The target is a fungal carbonic anhydrase, from leotiomyceta: MAKALQASRAGTVVISCSDPRLNPYQVLGIDPNLRATMVRNAGGRVNEDVIKTLTVLQTIASPGTIAVMHHTDCGLTHVHDDDVKKALIKIAPEKEEAISSMKFGEIKNSVREDLELLRASPYINKDTQIVGLKYDINTGELSVVEERKSEL

The starting binder is a nanobody of 121 residues: QVQLVESGGGLVQAGGSLRLSCAASGFTSGTSTTHWYRQAPGKEREWVAAIQSSNGATHYADSVKGRFTISRDNAKNTVYLQMNSLKPEDTAVYYCNVIYIGGNGNLYVYWGQGTQVTVSS

Co-folded model of the target and the binder:
């Protein structure tokens, strides 16, 4: 419904970790009437699926800001590919060859890497503001991650 | 345009108190999270405390818990940092930082210019 989509249009899309201890609305202090769109995955990382989701959101909502928020002590960032593959092989042993070739990626705390991926993508609107945030889940510190400057 | 002005710094003896203010202008509607940071000469900036406008939630660095209290006066659009039992280690320039989500739903980041706090032994 076009009016509902326009009325529900969030100014900010937040990419954050699926950790259930994290409530991005509370972390950002978002007014219930000014809802942001939440895109969540393991580690809050920018990957191909996130970029695909962002292109759909750009079509229907035209967000003004994309925020990448990583938080400290994320349990999902401590899971290694081998652990995931072992568990999958127990579930689907007949798929062992396909599972062995899967990549889950080591999840590192690098908001800057994800910001660079967004800015390099030809599919992300160049006039959209891109912001990196780091949240310390133990202290409540929320900070802006600044991009590297090429000149000093 | 939004501006943040810190005030209330000064020279105080150890064990004394100061109250810092972060006055915001140019805000209309929306929600914000205000942080206090501090930076001593030759050291990296250190986070001190935070308050959210939407629910009043507060958070503190371990180094200041029990001594500092952050609060907000919505009518004045001002955030305060009450600093009690001050130590020489608290000597720094104190900056307020606001992460603001405006009425259009966009996220903005603002910094104040800083106010000096000096604690003498």
């Amino acid at each position: 419904m076009a009016k509902a989509l326009q009325a529900s249009r969030a100014g900010t899309v937040v990419i954050s970790c699926s950790d259930p201890r994290l409530n991005p609305y509370q972390v950002l202090g978002i007014d219930p009437n000014l809802r942001a769109t939440m895109v969540r995955n393991a580690g809050g990382r920018v990957n191909e699926d996130v970029i695909k989701t962002l292109t759909v959101l750009q079509t229907i909502a035209s967000p003004g800001t994309i925020a990448v928020m990583h938080h400290t002590d994320c349990g999902l960032t401590h899971v290694h590919d081998d652990d995931v593959k072992k568990a999958l092989i127990k579930i689907a042993p007949e798929k062992e060859e396909a599972i062995s070739s899967m990549k889950f990626g080591e999840i590192k705390n690098s908001v800057r890497e994800d910001l660079e991926l967004l800015r390099a993508s030809p599919y992300i609107n160049k006039d959209t503001q891109i912001v990196g945030l780091k949240y310390d889940i133990n202290t409540g510190e929320l900070s802006v991650v600044e991009e590297r400057k090429s000149e000093l | 345009q939004v501006q943040l002005v810190e005030s209330g710094g000064g020279l105080v003896q150890a064990g004394g108190s100061l109250r810092l203010s972060c006055a915001a202008s140019g805000f209309t509607s929306g929600t914000s999270t205000t942080h206090w940071y501090r930076q001593a000469p030759g050291k990296e900036r250190e986070w001190v405390a935070a308050i959210q406008s939407s629910n009043g939630a507060t958070h503190y660095a371990d180094s200041v818990k029990g001594r500092f209290t952050i609060s907000r006066d919505n009518a004045k659009n001002t955030v305060y940092l009450q600093m009690n039992s001050l130590k020489p280690e608290d000597t720094a320039v104190y900056y307020c930082n606001v992460i603001y989500i405006g009425g259009n739903g966009n996220l903005y980041v603002y910094w104040g210019q800083g106010t000096q706090v000096t604690v003498s032994s």

The site combines target strands, including the one through E141, L142 and V144, with a short helix at V27 and L28 and neighbouring loops. Binder H35, W47 and H59 lie along target residues 139–142, and H35 hydrogen-bonds to the L142 backbone. In the binder's CDR3, I99, I101, L107 and V109 meet a hydrophobic surface formed by target I30, V131, L142 and V144, while G105 and N106 hydrogen-bond to target T12 and T65, respectively.

All structures and outcomes here are computed, and no affinity has been measured. Numbering is sequential along each chain and follows no antibody scheme. Each mutant is built on the incumbent, the best binder so far, and is compared with it.

The first mutant combines T31→I, S54→R, G102→T and G103→R, and computed binding goes down. The original residues only graze the target, T31 and S54 at its G29, and the CDR3 glycines at its L34. The mutant has no reliable pose. Larger side chains may crowd these margins, but no one change can be blamed.

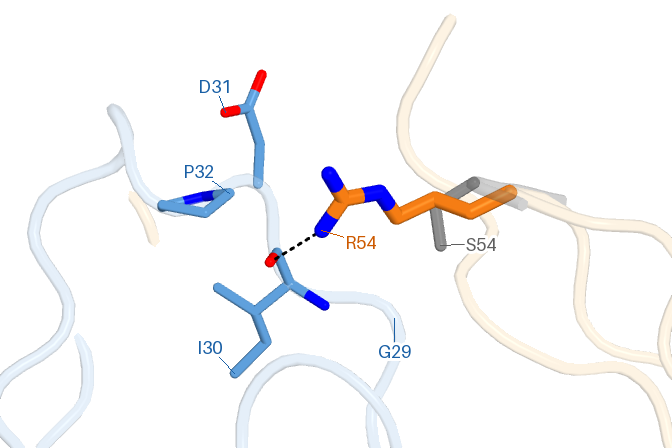
S54→R near target G29, I30, D31 and P32, with the old side chain gray, the new one orange and target residues blue. Only one of the repeated predictions is pictured each time, with dashes for its possible hydrogen bonds; only those that persist from model to model count as bonds in the text.

With T31→R, I99→K, G102→N and N104→G, the binder ranks far lower. Of the replaced residues, only I99 has substantial contacts, against target L142 and V144. A lysine charge would plausibly suit that nonpolar patch poorly, although the complex is too uncertain to confirm this.

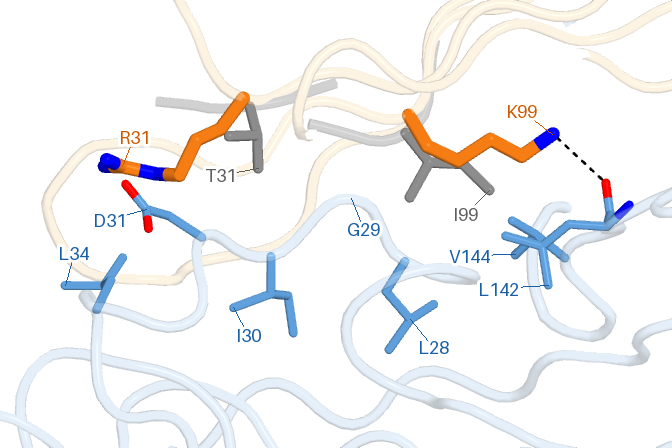
I99→K and T31→R with target residues including G29, L142 and V144.

The combination S54→T, I101→L, G102→P and L107→F is predicted to bind much more weakly. In the incumbent, I101 rests on target I30 and L107 on target V131. Both positions stay hydrophobic, yet no dependable pose emerges. Their altered shapes, or proline's restriction of the loop, could be responsible.

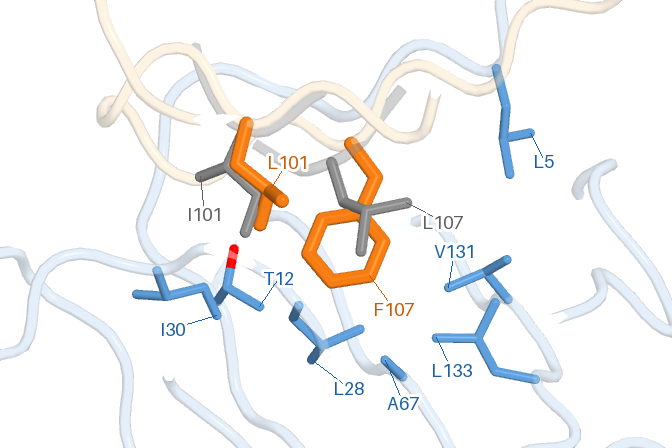
L107→F and I101→L among target residues including L28, I30, V131 and L133.

The single change G105→V is predicted to be harmful. This CDR3 glycine hydrogen-bonds through its backbone to target T12, and the valine mutant cannot be placed with confidence. Valine branches right beside the backbone, which may hinder that close approach.

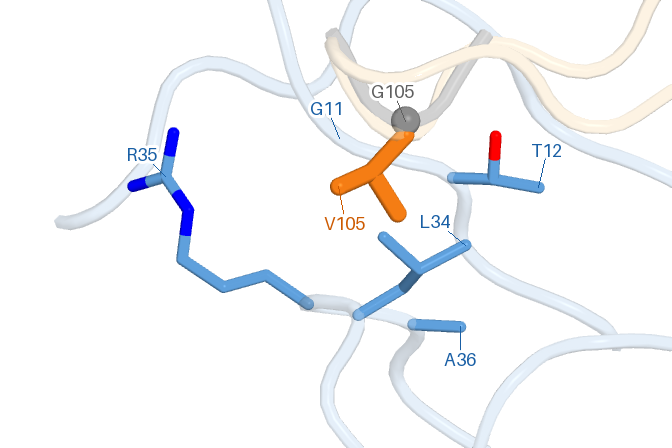
G105→V beside target G11, T12, L34, R35 and A36.

For T33→I, Q52→R, G105→L and N106→R together, computed binding goes up. Binder positions 33 and 52 previously just brushed the target helix. Now I33 lies against target L28, and R52, with its long reach and multiple donors, hydrogen-bonds to the backbone at target V27 and G140.

In CDR3, L105 keeps a backbone bond to target T12 and adds packing against G11, L34 and A36. Leucine branches farther out than valine, which may let it use this space. Binder R106 trades asparagine's bond to target T65 for one to the G64 backbone, and binder L107 gains contact with target L133. The credit belongs to the group, and all four changes enter the new incumbent.

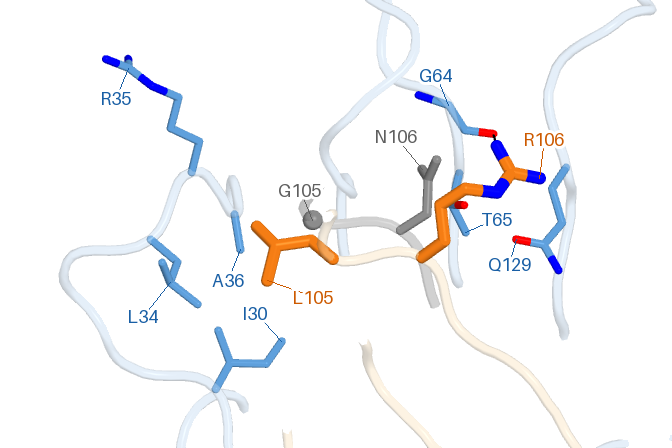
G105→L and N106→R with target residues including L34, A36, G64 and T65.

The CDR1 change I33→H is inferior by the score. Histidine retains the contact with target L28, reaches L142 and hydrogen-bonds to the backbone of V27 and L28. Elsewhere, binder R52 settles against target V27 but loses its bond to G140, binder Y37 loses its packing on target E141, and binder L107 leaves target L133. The local gains seem to cost more across the interface than they return, and isoleucine stays.

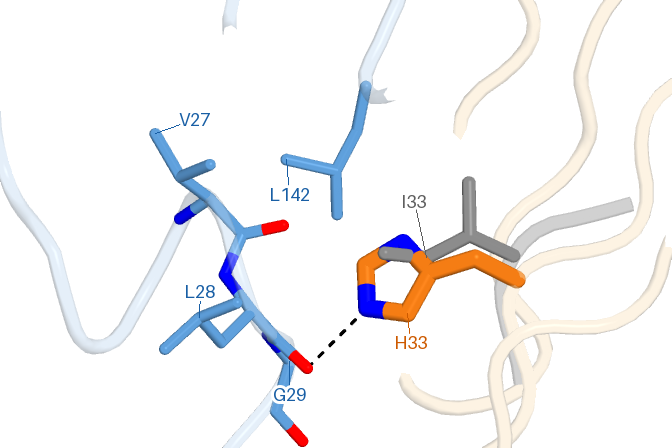
I33→H next to target V27, L28, G29 and L142.

A mutant carrying H59→D, I99→L, L105→I and R106→W ranks much lower and has no trustworthy pose. It removes the CDR2 histidine lying on target T139 and G140, along with the arginine that bonds to target G64. Isoleucine at binder position 105 also reintroduces branching beside the backbone, one possible cause among several.

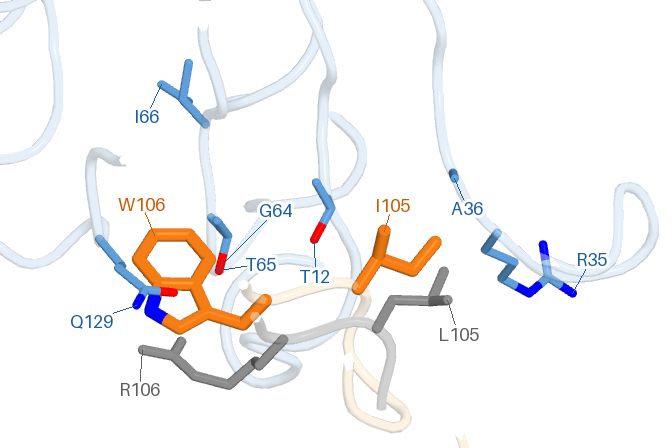
L105→I and R106→W laid onto the earlier design's pose, near target T12, A36, G64 and T65.

Computed binding falls sharply with T31→F, R52→N, I99→L and L105→A. In the incumbent, T31 hydrogen-bonds to the backbone of target G29, which a phenylalanine side chain cannot do. Asparagine is probably too short to bridge target V27 and G140, and alanine offers little to target L34 and A36. Without a reliable structure, these remain inferences.

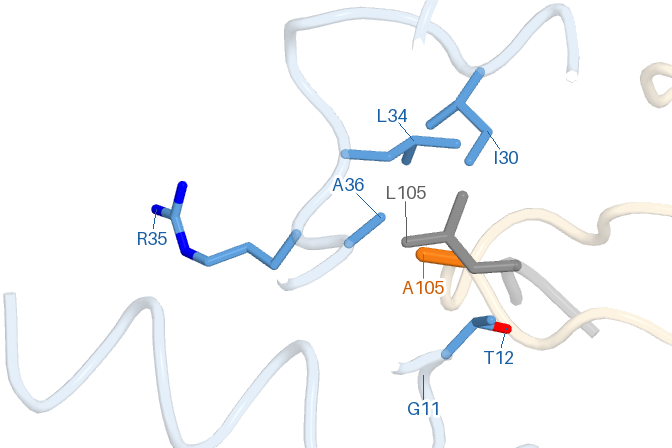
L105→A facing target G11, T12, I30, L34, R35 and A36.

The set R52→Q, G102→S, L105→G and R106→N is predicted to be very harmful. Three of these changes restore starting residues, removing both arginines' bonds to the target backbone and the leucine's packing, and the pose becomes uncertain. Since binder G102 has no steady contact to lose, the reversions are the likelier cause.

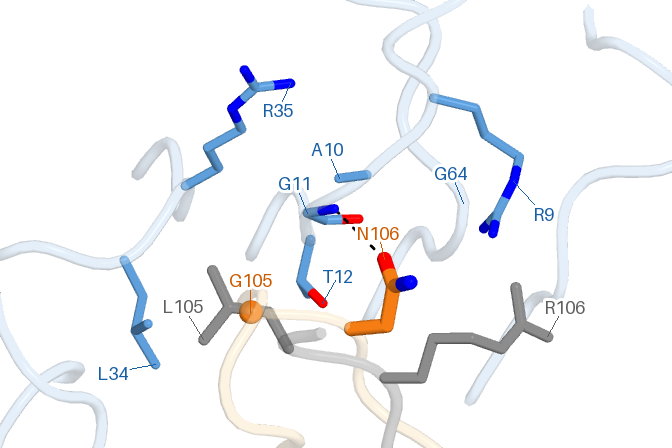
L105→G and R106→N near target residues including G11, T12, L34 and G64.

With R52→F, I99→V, L105→F and V109→M, the design is far inferior by the score, and its placement is unresolved. Phenylalanine cannot supply R52's hydrogen bonds and may be too bulky where L105 meets target L34 and A36. The other changes reshape the binder's contact with target L142 and V144.

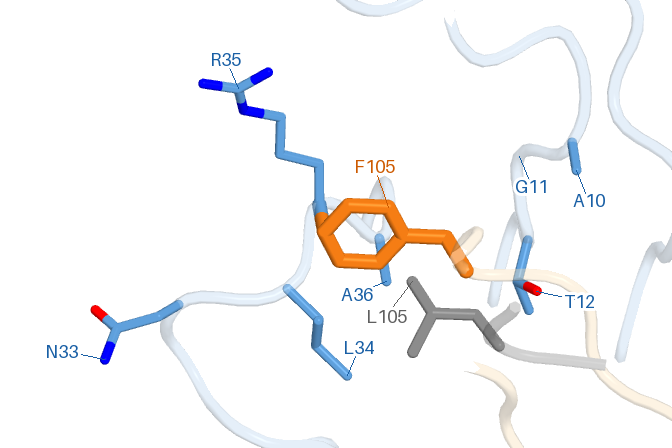
L105→F among target residues including G11, T12, L34 and A36.

The CDR3 change L107→I is predicted to bind more tightly. Like leucine, isoleucine touches target V131 and makes a backbone hydrogen bond to target Q129, though the L133 contact lapses. The gains appear elsewhere: binder L105 extends its packing to target T12 and I30, and binder I99 reaches target S143, while binder I33 slips from target L28. The different branching may seat the whole loop better. This mutant becomes the incumbent.

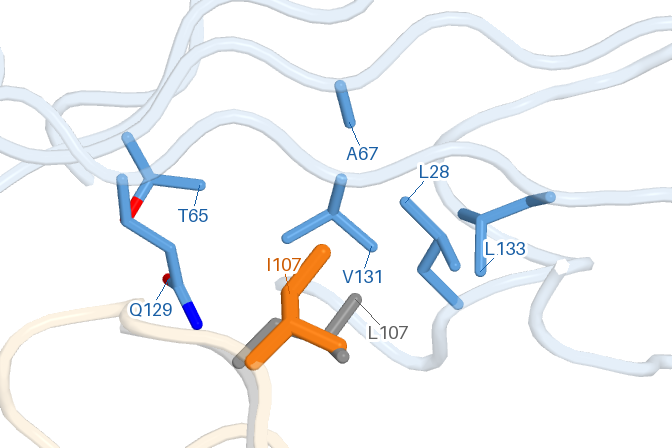
L107→I with target L28, T65, A67, Q129, V131 and L133.

Adding H59→T, G102→S, N104→F and V109→P is predicted to be helpful. F104 preserves the backbone pairing with target G11 and adds nonpolar contact with target A10. T59 keeps a hydrogen bond and packing at target T139 but gives up G140, and S102 has no steady partner. P109 takes over valine's contact with target V144 and may stiffen the loop.

Nearby, the backbone of binder L105 now bonds to target T65, and binder R106 bonds to the target R9 backbone and lies against G64. Binder I99 loses its packing on target S143 and V144. All four changes are carried forward, their separate contributions unresolved.

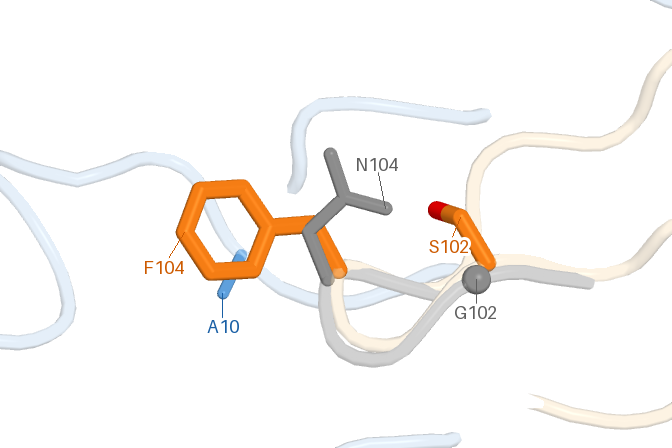
N104→F and G102→S, with target A10.

On its own, P109→I sends computed binding steeply down. Both residues touch target V144, and binder I99 and I101 even gain packing on target V144 and L28, respectively. However, binder L105 loses its packing on target T12 and shifts its backbone bond from T65 to T12, while binder R106 loses its bond to target R9. Proline's value therefore seems to lie in shaping this version of CDR3.

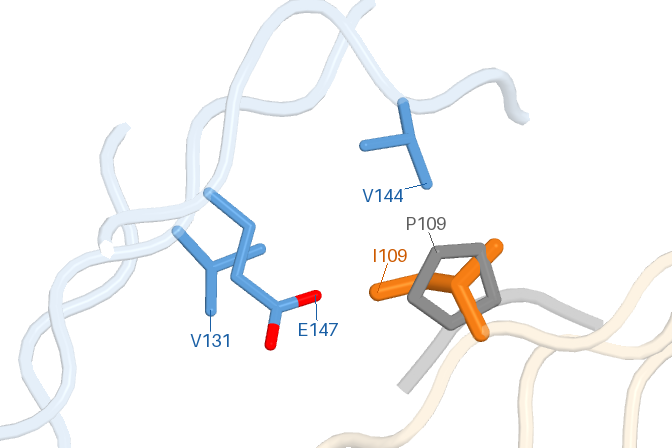
P109→I near target V131, V144 and E147.

The mutant with I33→E, R52→N, F104→L and L105→Q is predicted to bind far more weakly. It has no convincing pose. Glutamate brings charge close to target V27, L28 and L142, and glutamine puts a polar amide where leucine meets target I30, L34 and A36. Either could carry a desolvation cost, on top of shortening R52 and removing the ring that lies on target A10.

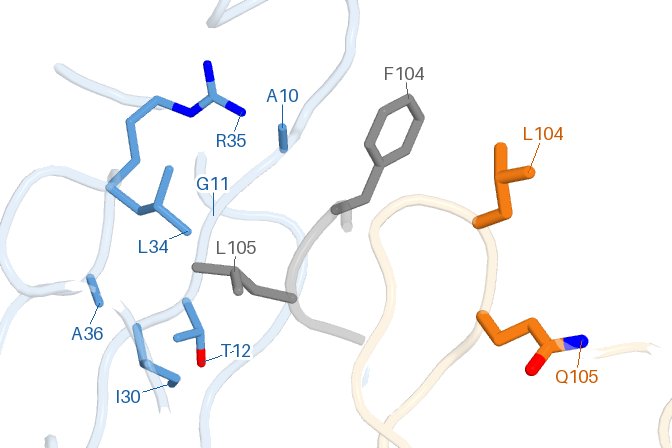
L105→Q and F104→L laid onto the earlier design's pose, near target A10, I30, L34 and A36.

Made alone, R52→G ranks far lower. The bonds from this CDR2 arginine to target V27 and G140 vanish, and glycine makes no lasting contact. Binder T31 also loses a bond to the target L28 backbone, and binder L105 leaves target I30. New packing on target L28 and R35 does not compensate, which suggests that the arginine's bridge anchors the binder.

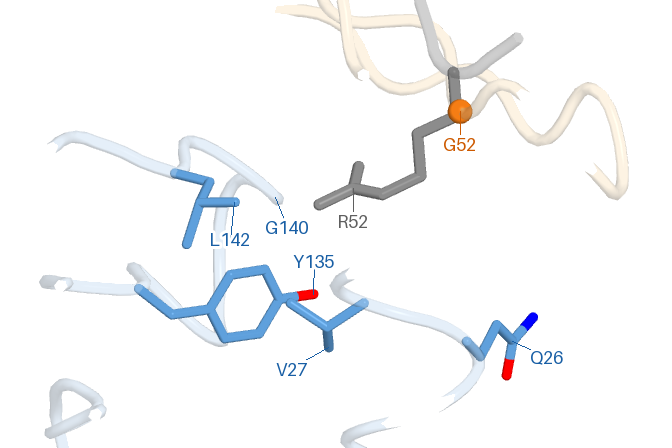
R52→G with target Q26, V27, Y135, G140 and L142.

Together, I33→Y, H35→R, S54→R and F104→W are predicted to be strongly harmful. Every side chain grows, including H35, which fits against target E141 and L142, and S54, which lies on target G29. Arginine might seem a natural partner for target E141, but no credible pose supports that pairing. Crowding is a possible explanation.

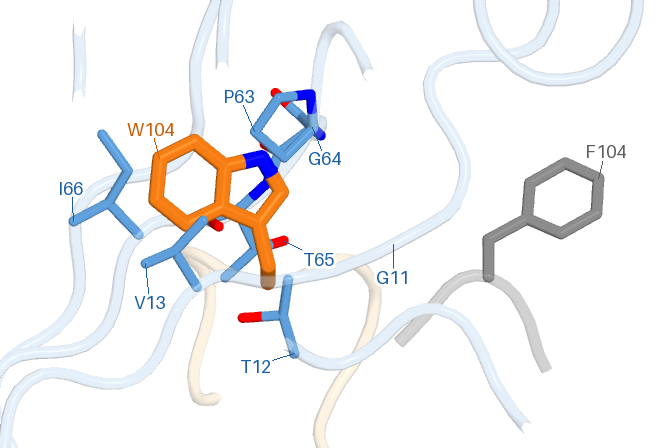
F104→W laid onto the earlier design's pose, near target G11, T12, G64 and T65.

Computed binding drops heavily for I33→Y, H35→M, R52→F and T59→Y. The incumbent's H35, R52 and T59 all hydrogen-bond to the target backbone, at L142, at V27 and G140, and at T139, respectively. Bulky or nonpolar replacements probably disrupt this network, although the mutant's pose is too doubtful to show how.

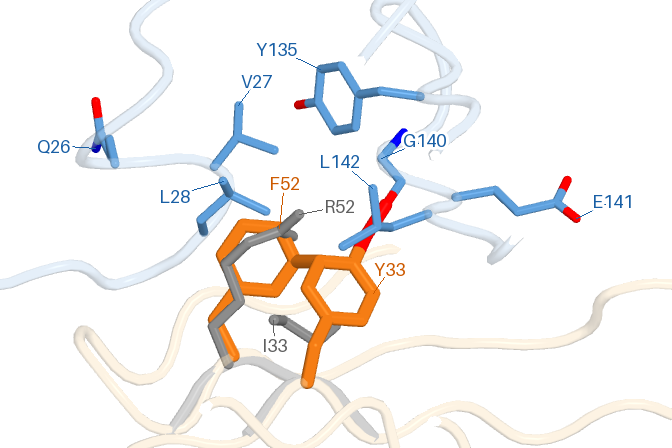
R52→F and I33→Y with target residues including V27, L28, G140 and L142.

A mutant with T59→S, I99→Y, L105→D and I107→L is markedly inferior by the score and lacks a settled pose. Aspartate at the largely nonpolar site of binder L105 is the most obvious suspect. The mutant also undoes the favorable isoleucine, by now in contact with target T65, V131 and L133, and alters the residues beside target T139 and L142.

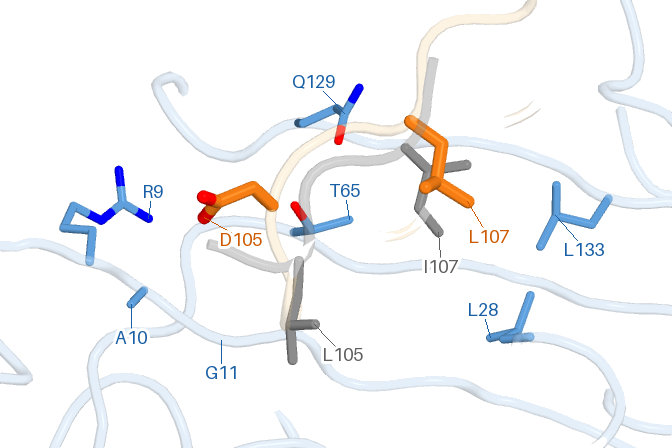
L105→D and I107→L laid onto the earlier design's pose, near target G11, T65, Q129 and L133.

The best design is thus the incumbent carrying T33→I, Q52→R, H59→T, G102→S, N104→F, G105→L, N106→R, L107→I and V109→P. It ranks far above the starting binder, and its predicted interface is confident.

Its sequence is: QVQLVESGGGLVQAGGSLRLSCAASGFTSGTSITHWYRQAPGKEREWVAAIRSSNGATTYADSVKGRFTISRDNAKNTVYLQMNSLKPEDTAVYYCNVIYISGFLRIYPYWGQGTQVTVSS

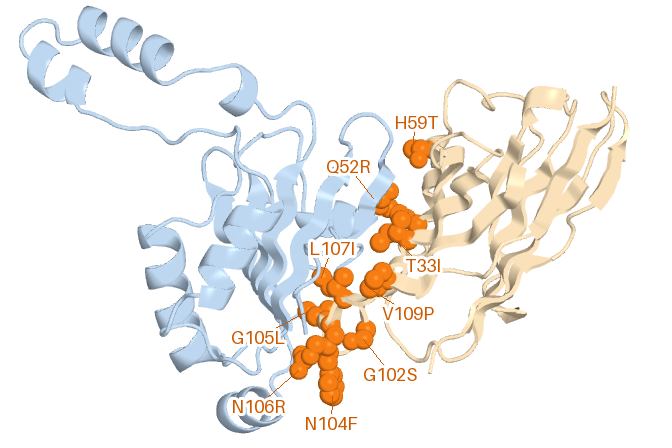
The final complex, with the target pale blue, the binder pale orange and side chains that differ from the start as orange spheres.

Against this target, the predictions favor a binder that combines hydrogen bonds to exposed backbone with closely fitted hydrophobic side chains. Single changes give the firmest support to R52, a long donor bridging target V27 and G140, to I107 over target V131, and to P109 at target V144. They also prefer isoleucine to histidine at binder position 33.

Evidence from grouped changes favors leucine at binder position 105 against target I30, L34 and A36, flanked by an aromatic F104 on target A10 and by R106 bonding to the target R9 backbone. In the modelled complex, binder H35, Y37, W47 and T59 hold target residues 139–142, T31 bonds to the backbone of target L28 and G29, and I101 covers target I30.

The predictions discourage removing R52 or P109 and placing a β-branched residue at binder position 105. Less certainly, they discourage charge on the nonpolar patches and extra bulk around binder positions 33, 35 and 54. A new contact is favored only when the rest of the interface stays well seated.